# Designing a nanobody against a CDGSH iron-binding protein

The target is an iron-binding zinc finger CDGSH type domain-containing protein from Thermaceae. Proteins of this family typically hold an iron-sulfur cluster. The binder is a nanobody, which meets its target through three loops, CDR1, CDR2 and CDR3. Both chains are numbered sequentially from their first residue.

Target sequence: MRLRFREKGPYVLDLPEGTPFRWNGEERRLERAKLALCRCGRSREKPFCDGSHKEAGFLAEKGELEVQ

Starting nanobody: QVQLVESGGGLVQAGGSLRLSCAVSGRTESSSYYGWFRQAPGKEREFVATIRGSDGRALYADSVKGRFTISRDTAKNMVFLQMNSLKIEDTALYYCAVLPPFYVYDYDDPSDYLYWGQGTQVTVSS

Modelled complex:
């Protein structure tokens, strides 16, 4: 499982397309092979990124973490 | 199934106005971005405007700021693009698109948007 950190942007969790997930009690399936998670702390839809990092001028380096 | 149907395109004289509509059917997350993109012949698809569903904030490409206004009727699930002071270079196929909250990196990047309409043609004549 890989967690990417976008430069000035969100955490990105790499997961297989079709992976089920539950948000606010409702089950969904990924329609892409990833989830974008809030890193800047300003998303109105936490835990997900909503693009607020662009307006906030969020500064952070890119990177990744891999867990087996 | 999410489906988007654009309408309101046509031929208009430079300096004129045109209003595009996008009917969104099917279930979308209320916090989705609802956007307009355009593609001129021989060019790549480019960002025009988007509206964030969670708070209604509108965001525009620099080339259209002050001339175009994006709006949304949440009760009817409609997205609109009011285009004023049209220029010949605004001629393009205009697409409506939806970006769910789970995949947001860049709200102005067409590769982020998941659902797309077929487009409506806007032609601006001199």
């Amino acid at each position: 499982m890989r967690l990417r950190f976008r430069e000035k942007g969100p955490y990105v969790l790499d997961l297989p397309e079709g992976t089920p997930f539950r948000w606010n009690g409702e089950e969904r399936r990924l329609e892409r092979a990833k989830l974008a998670l809030c890193r800047c702390g300003r998303s109105r839809e936490k835990p997900f990124c909503d693009g607020s990092h662009k307006e906030a001028g969020f500064l952070a380096e890119k990177g990744e973490l891999e867990v087996q | 199934q999410v489906q988007l149907v654009e309408s309101g395109g046509g031929l208009v004289q430079a300096g004129g106005s045109l209003r595009l509509s996008c009917a969104v059917s099917g279930r979308t997350e209320s916090s989705s971005y609802y956007g307009w993109f355009r593609q001129a012949p021989g060019k790549e698809r480019e960002f025009v405007a988007t509206i964030r569903g969670s708070d209604g904030r509108a965001l525009y490409a620099d080339s259209v700021k002050g001339r175009f206004t994006i709006s949304r009727d949440t009760a009817k699930n409609m997205v609109f693009l009011q285009m004023n002071s049209l220029k010949i270079e605004d001629t393009a196929l205009y697409y409506c698109a939806v970006l769910p909250p789970f995949y947001v990196y860049d709200y102005d990047d067409p590769s982020d948007y998941l659902y797309w309409g077929q487009g409506t043609q806007v032609t601006v004549s001199s």

The site combines strands, loops and a short helix. Much of it is positively charged: R4, R6, R28, R32, R44, K34 and K54. Between these lie a greasy, aromatic patch (F21, W23 and F48) and some acidic residues (E31, E45, D50 and E55).

Every structure and outcome below is a model's prediction, and experiments might disagree. Each design altered the incumbent, the best version so far.

## R57E + V104H + Y107D

In CDR2, the binder's R57 just grazed the target's E55. In CDR3, V104 lay against C49 and D50, while Y107 rested on K54 and hydrogen-bonded to E55.

The model says R57E + V104H + Y107D weakens the interface with the target, so the starting design stayed the incumbent. It gave no dependable placement for the new side chains. One likely problem is that R57E sets a negative charge near the negative E55, but the three changes can't be separated.

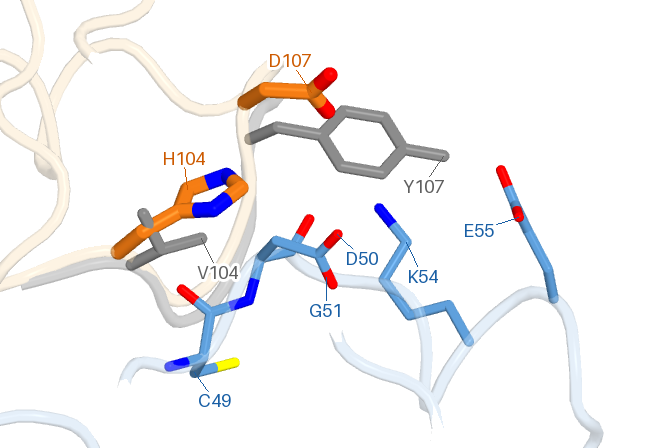
V104H and Y107D near the target's C49, D50, K54 and E55, with old side chains gray, new ones orange and the target blue. In every panel, a dashed line is a polar contact in that particular model; some don't hold up in repeat predictions, and the text doesn't count them.

## Y105E + S111E

Both positions are in CDR3. Y105 lay over R6, V12, K34 and A36, hydrogen-bonded to K34, and used its backbone to bond H53. S111 offered only a backbone hydrogen bond to R32.

The Y105E + S111E variant, modelled in complex with the target, is seemingly a far stronger binder, and it became the incumbent. E105 formed salt bridges with R6 and K34 and kept the H53 bond; E111 kept its backbone bond to R32. Elsewhere, D112 gained a salt bridge with K34. A negative side chain between positive ones probably helped, though the two changes came together.

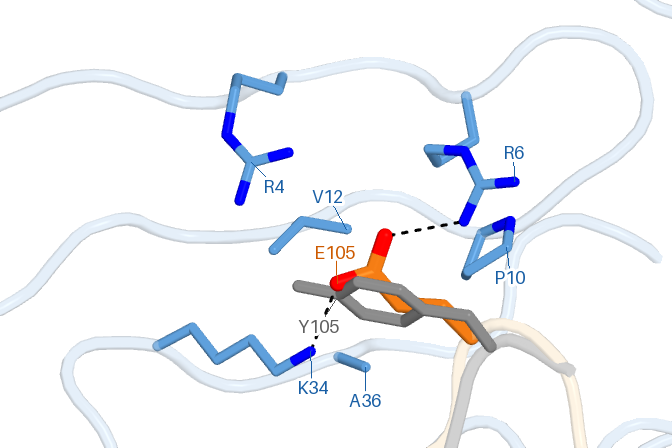
Y105E among the target's R4, R6, V12 and K34.

## Y113E + L114N

These neighbors sit late in CDR3. Y113 made a backbone hydrogen bond to R32, and L114 lay against E31 and R32.

Once Y113E + L114N is in the sequence, affinity is predicted to be far lower. The incumbent stood. The variant's pose was unreliable, so no new contacts can be read from it. Swapping a greasy leucine for a polar asparagine may have cost some of the surface contact, but either change could be to blame.

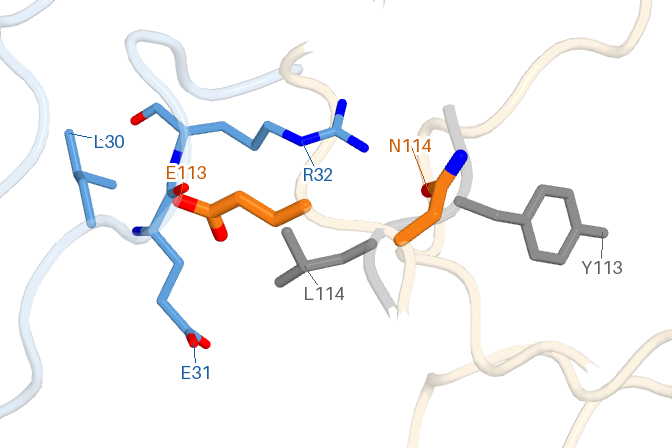
Y113E and L114N near the target's L30, E31 and R32, with the variant laid onto the earlier design's pose.

## E105W + D106Y

E105 held its salt bridges with R6 and K34. Next to it in CDR3, D106 held salt bridges with R6 and K54.

Consider E105W + D106Y. Relative to the incumbent, the predicted affinity of this binder is greatly lowered, and the design was dropped. The model could not place the new residues with confidence. Both changes remove a negative charge facing positive residues, which is the likeliest reason.

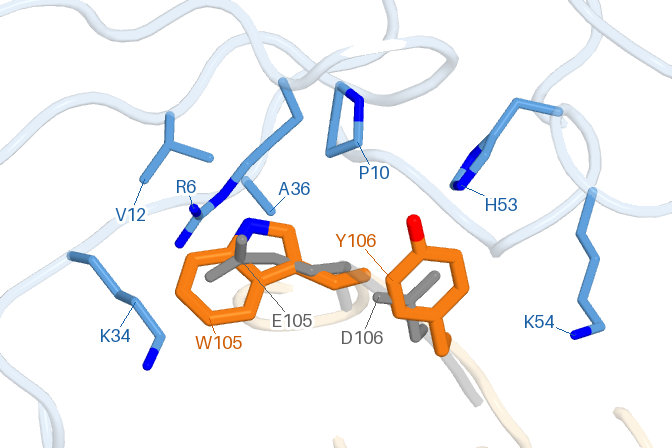
E105W and D106Y near the target's R6, K34, H53 and K54.

## E29V + S31Y

In CDR1, E29 formed a salt bridge with R28, and S31 hydrogen-bonded to E45.

The E29V + S31Y variant was predicted to engage the target about as strongly as the incumbent did, which was kept. Neither new side chain held a steady contact, though the binder's S32 picked up a hydrogen bond to E45. Losing the R28 salt bridge came at no visible cost here, so that contact may count for little by itself.

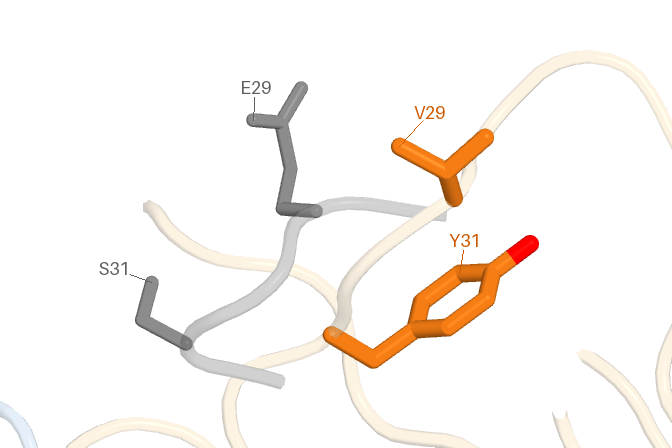
E29V and S31Y, with the old binder laid onto the new pose and no target residue close enough to be drawn.

## R27S + Y107N + L114F

R27, in CDR1, paired with E26 but also sat close to the like-charged R28. In CDR3, Y107 touched K54 and E55 and hydrogen-bonded to E55, while L114 covered E31 and R32.

The R27S + Y107N + L114F variant's predicted affinity probably sinks below the incumbent's, so nothing was carried forward. S27 made no steady contact, and N107 only brushed K54. F114 still covered E31 and R32. The smaller asparagine probably cannot replace the tyrosine's contacts, though R27S may share the blame.

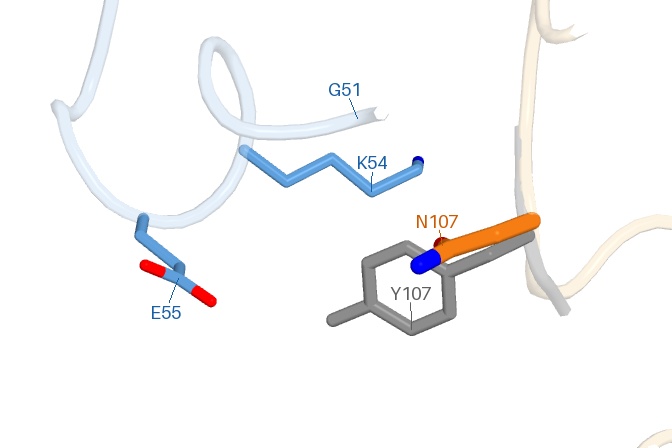
Y107N near the target's G51, K54 and E55.

## E29D + V104Y + E105Y

E29 still paired with R28, V104 still lay against C49 and D50, and E105 still bridged R6 and K34.

The model says E29D + V104Y + E105Y severely weakens the interface with the target. The incumbent stayed. No trustworthy pose emerged. E105Y takes away the negative charge between R6 and K34, a probable cause, although V104Y also brings a much bulkier side chain.

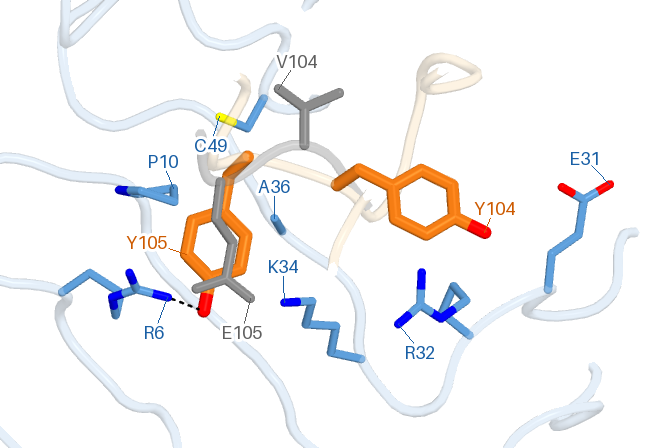
V104Y and E105Y near the target's R6, K34, A36 and C49.

## R52L + Y103L + D106E

In CDR2, R52 hydrogen-bonded to the backbone of D50 and formed a salt bridge with E55. In CDR3, Y103 hydrogen-bonded to the backbone of E31 and lay on R32 and K34, while D106 bridged R6 and K54.

The R52L + Y103L + D106E variant, modelled in complex with the target, is seemingly a weaker binder, and it was set aside. L52 only skimmed E45 and D50. L103 kept R32 and K34 but lost the bond to E31. E106 traded both salt bridges for a hydrogen bond to H53. Leucine can't supply the charge or polar group it replaced, which probably hurt.

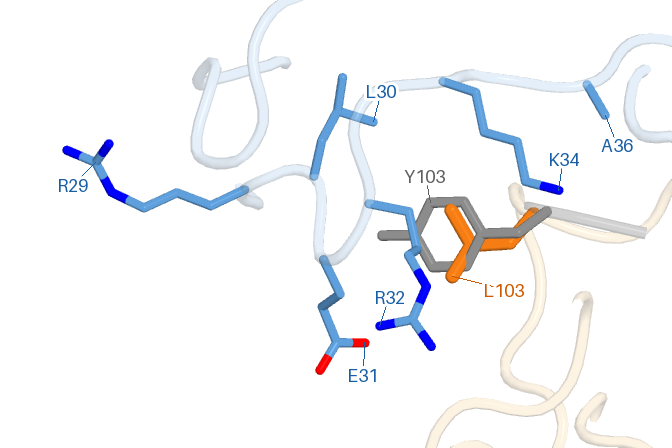
Y103L near the target's E31, R32 and K34.

## F102I + Y113Q + Y115R

F102, in CDR3, nestled among F21, W23, R28 and F48, with a backbone-to-backbone hydrogen bond to A36. Y113 bonded R32 through its backbone, and Y115 hydrogen-bonded to E31.

Once F102I + Y113Q + Y115R is in the sequence, affinity is expected to be far lower, so the incumbent remained. The new side chains had no reliable placement. Isoleucine lacks the ring that phenylalanine offered to this aromatic patch, one plausible cause among three changes.

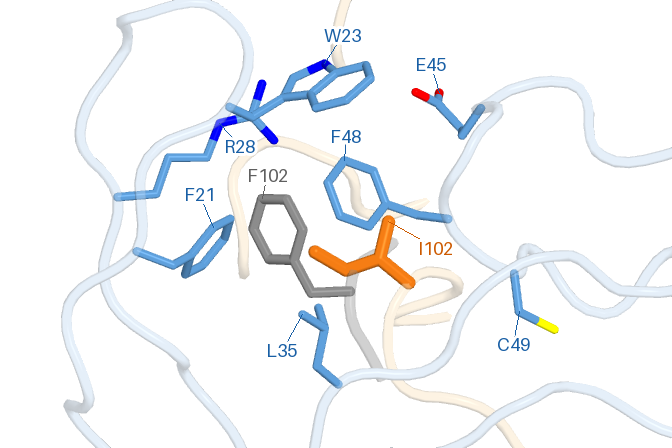
F102I near the target's F21, W23, R28 and F48.

## S31L + Y33H + Y34H

All three are in CDR1. S31 hydrogen-bonded to E45, Y33 hydrogen-bonded to the backbone of D50, and Y34 had no steady contact with the target.

Consider S31L + Y33H + Y34H. Relative to the incumbent, the predicted affinity of this binder is raised, and it became the new incumbent. L31 still touched E45, without the hydrogen bond. H33 kept its bond to D50, and H34 stayed out of contact. Elsewhere, L59 settled against E55, while R52 lost its bond to D50. These contacts don't clearly explain the gain.

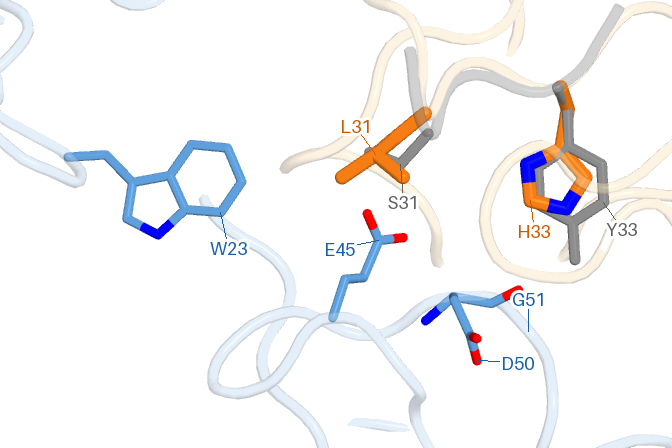
S31L and Y33H near the target's W23, E45, D50 and G51.

## R27Y + E29D + P101L

R27 now had no steady contact, and E29 paired with R28. P101, early in CDR3, just grazed E45.

The R27Y + E29D + P101L variant was predicted to engage the target about as strongly as the incumbent did, and it was not adopted. L101 reached W23, E45 and F48, but D29 lost the R28 salt bridge and Y27 touched nothing steadily. A larger greasy side chain suits the aromatic patch, so a gain there may have been offset elsewhere.

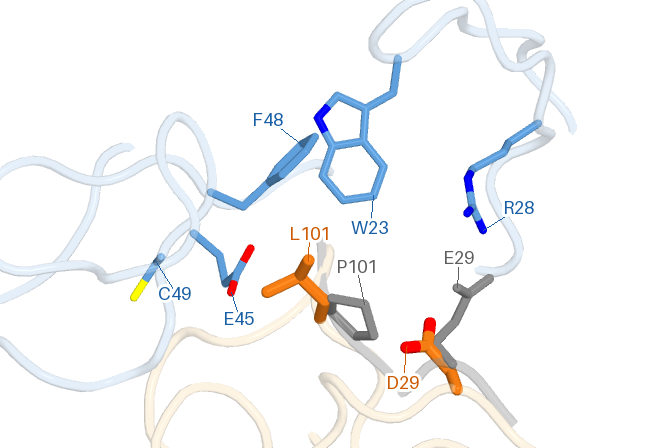
E29D and P101L near the target's W23, R28, E45 and F48.

## E29Y + E105D + E111Y

E29 paired with R28. E105 now bridged R4, R6 and K34, touched V12, and bonded H53 through its backbone. E111 kept its backbone bond to R32.

The E29Y + E105D + E111Y variant's predicted affinity probably sinks below the incumbent's, so it went no further. Y29 lay on R28 with a hydrogen bond, and Y111 kept the backbone bond. D105 held R6 and K34 but lost R4, V12 and H53. Aspartate has the same charge on a shorter side chain, which may be why it reached less.

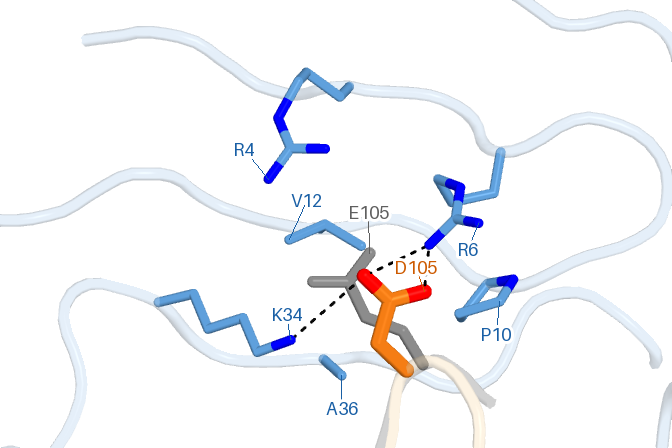
E105D among the target's R4, R6, V12 and K34.

## L31S + V104Y + E105Y

L31 touched E45, V104 lay against C49 and D50, and E105 held its three salt bridges.

The model says L31S + V104Y + E105Y drastically weakens the interface with the target; the incumbent held. S31 and Y104 touched the same residues as before. Y105 still covered R6, P10, V12 and K34 and kept the H53 bond, but its salt bridges were gone. That lost charge is the likeliest reason.

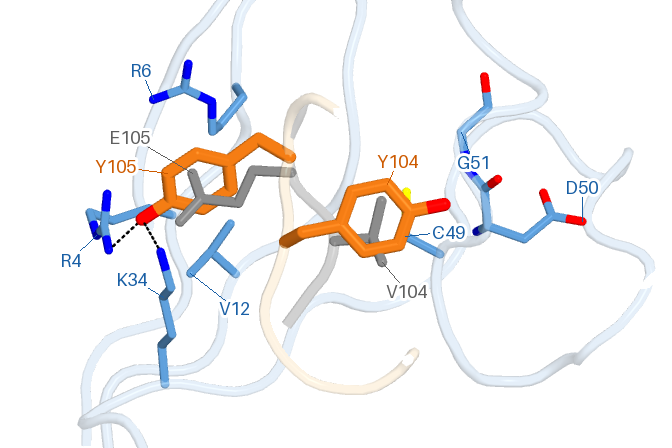
V104Y and E105Y near the target's R4, R6, K34, C49 and D50.

## S54T + L59M + Y113K

In CDR2, S54 hydrogen-bonded to D50, and L59 rested on E55. In CDR3, Y113 now merely grazed R32.

The S54T + L59M + Y113K variant, modelled in complex with the target, is seemingly a much weaker binder, and it was discarded. The pose was too uncertain to read. The incumbent's modest contacts at these positions don't explain so large a drop.

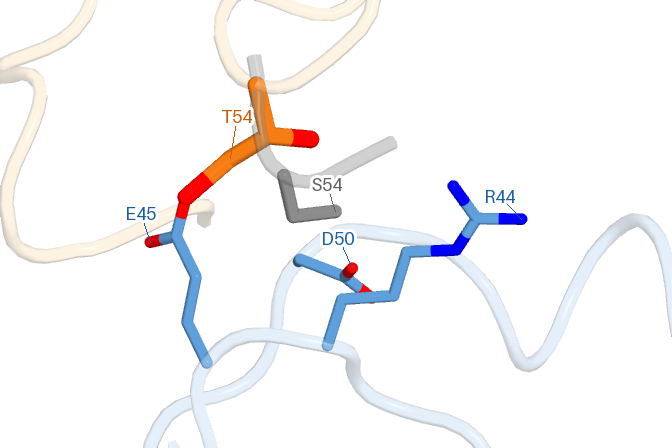
S54T near the target's R44, E45 and D50.

## E29D + S30H + P101L

E29 paired with R28, S30 had no steady contact, and P101 grazed E45.

Once E29D + S30H + P101L is in the sequence, affinity is predicted to be higher, and this design became the incumbent. D29 kept the R28 salt bridge despite sitting close to E26. H30 lay against W23, and L101 met W23, E45 and F48. Two more side chains on the aromatic patch may explain the gain. E29D and P101L had already appeared together alongside R27Y without a gain, so S30H, the retained R27, or both may matter.

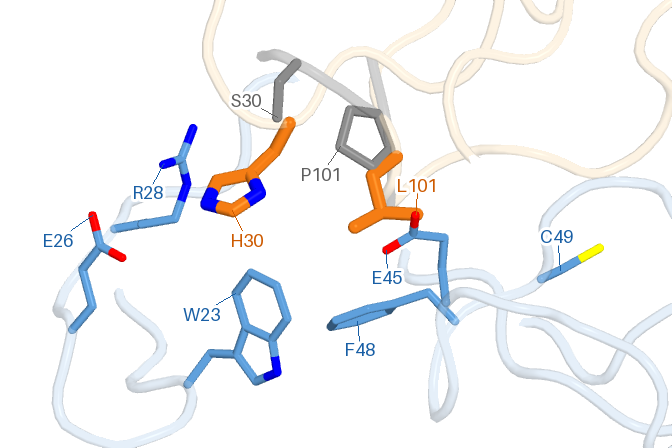
S30H and P101L near the target's W23, E45 and F48.

## L101P + V104Y + E105Y

L101 covered W23, E45 and F48, V104 lay against C49 and D50, and E105 bridged R4, R6 and K34.

Consider L101P + V104Y + E105Y. Relative to the incumbent, the predicted affinity of this binder is sharply lowered, so the incumbent was kept. No confident placement came out. Removing the charge at 105 again looks like a probable cause, with the other two changes possibly adding to it.

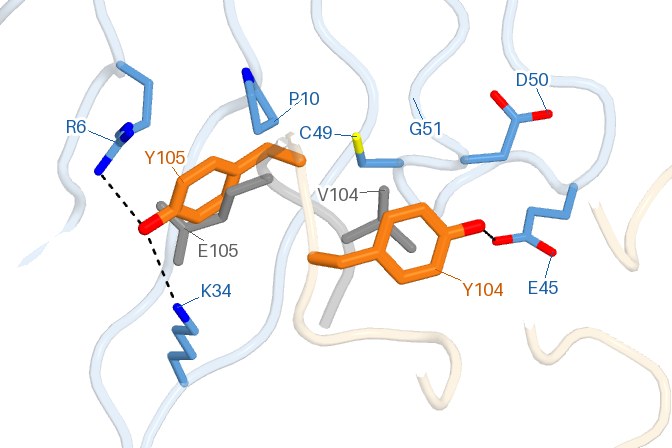
V104Y and E105Y near the target's R6, K34, C49 and D50.

## D29S + Y113D

D29 paired with R28 while sitting near the like-charged E26. Y113 only grazed R32.

The D29S + Y113D variant was predicted to engage the target far less strongly than the incumbent did, and it was rejected. The model offered no dependable pose. Contacts don't explain the size of the loss: E29V had earlier given up the R28 salt bridge without a visible penalty, and a negative charge near R32 might have been expected to help.

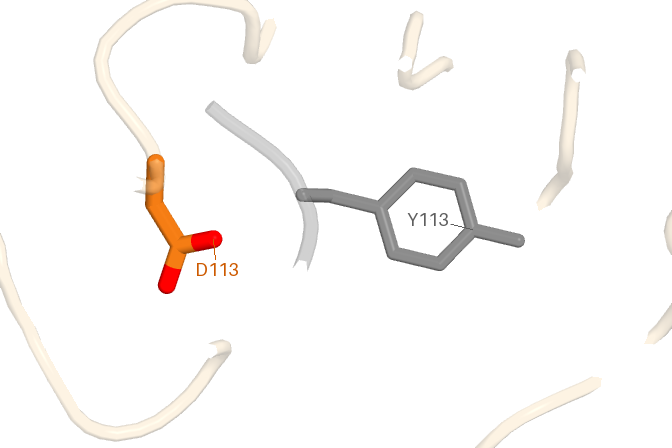
Y113D, with the variant laid onto the earlier design's pose and no target residue close enough to be drawn.

## D29Y + V104I + E105D

D29 paired with R28, and V104 lay on C49 and D50. E105 bridged R4, R6 and K34, touched P10 and V12, and bonded H53 through its backbone.

The D29Y + V104I + E105D variant's predicted affinity probably falls far below the incumbent's, which remained in place. Y29 had no steady contact, while I104 kept C49 and D50. D105 held R6 and K34 but lost R4, P10, V12 and H53, and H30 came away from W23. The shorter acid again seems a poorer fit, though it did not change alone.

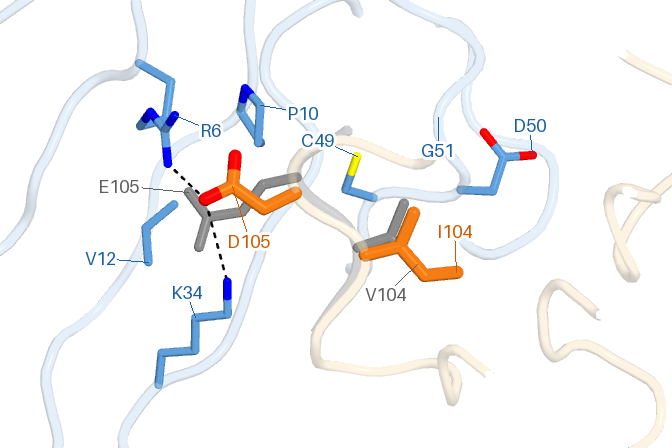
V104I and E105D near the target's R6, V12, K34, C49 and D50.

## R57Y + Y103E

R57 rested on E55. Y103 hydrogen-bonded to the backbone of E31, lay on E31, R32 and K34, and bonded K34 through its backbone.

The model says R57Y + Y103E greatly weakens the interface with the target, so the incumbent was retained. Y57 only skimmed E55. E103 still covered this stretch and hydrogen-bonded to the backbones of E31 and R32, but the backbone bond to K34 was gone, as was D29's salt bridge with R28. A negative charge placed beside E31 is a possible reason.

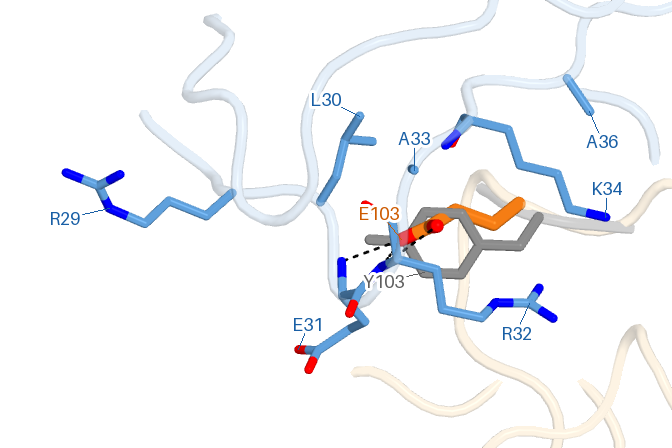
Y103E near the target's L30, E31, R32 and K34.

## The best design

The best design overall was E29D + S30H + P101L, built on the two earlier improvements. It is predicted to bind far more strongly than the starting nanobody.

Final sequence: QVQLVESGGGLVQAGGSLRLSCAVSGRTDHLSHHGWFRQAPGKEREFVATIRGSDGRALYADSVKGRFTISRDTAKNMVFLQMNSLKIEDTALYYCAVLPLFYVEDYDDPEDYLYWGQGTQVTVSS

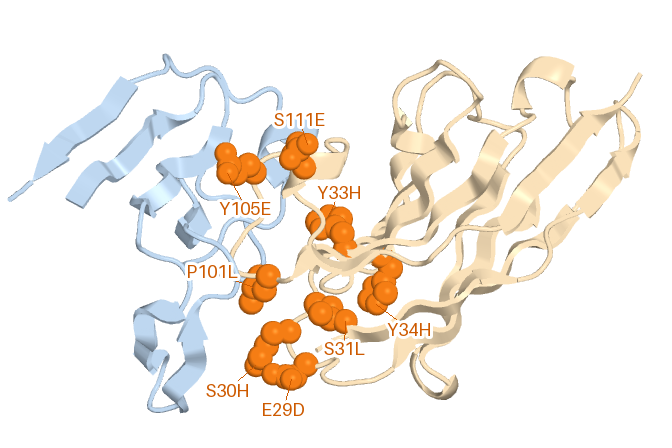
The whole final complex, with the target pale blue, the binder pale orange and side chains that differ from the start shown as orange spheres.

## What this target wants from a binder

The predictions favor a CDR3 that puts negative charge against the target's positive strands. Position 105 carries the clearest lesson: glutamate fits between R4, R6 and K34, and every design that replaced it with tryptophan, tyrosine or aspartate fell back. Other changes always came along, so the size of its own effect is unknown. Aspartate at 106, facing R6 and K54, also looks worth keeping.

The aromatic patch of F21, W23 and F48 seems to want greasy or aromatic side chains: phenylalanine at 102, leucine at 101 and perhaps histidine at 30. Tyrosines at 103 and 107 combine broad contact with hydrogen bonds near E31 and E55, and no replacement tried at either did better. Leucine at 114 covers E31 and R32.

Near the acidic D50 and E55, arginines at 52 and 57 are the sensible choice, and negative charge there is best avoided. Valine at 104 is safest left alone, since no design that changed it improved. The same goes for tyrosine at 113, although its few contacts don't show why. CDR1 looks more forgiving: position 29 accepted valine without a predicted loss, and 31, 33 and 34 changed together in a design that gained.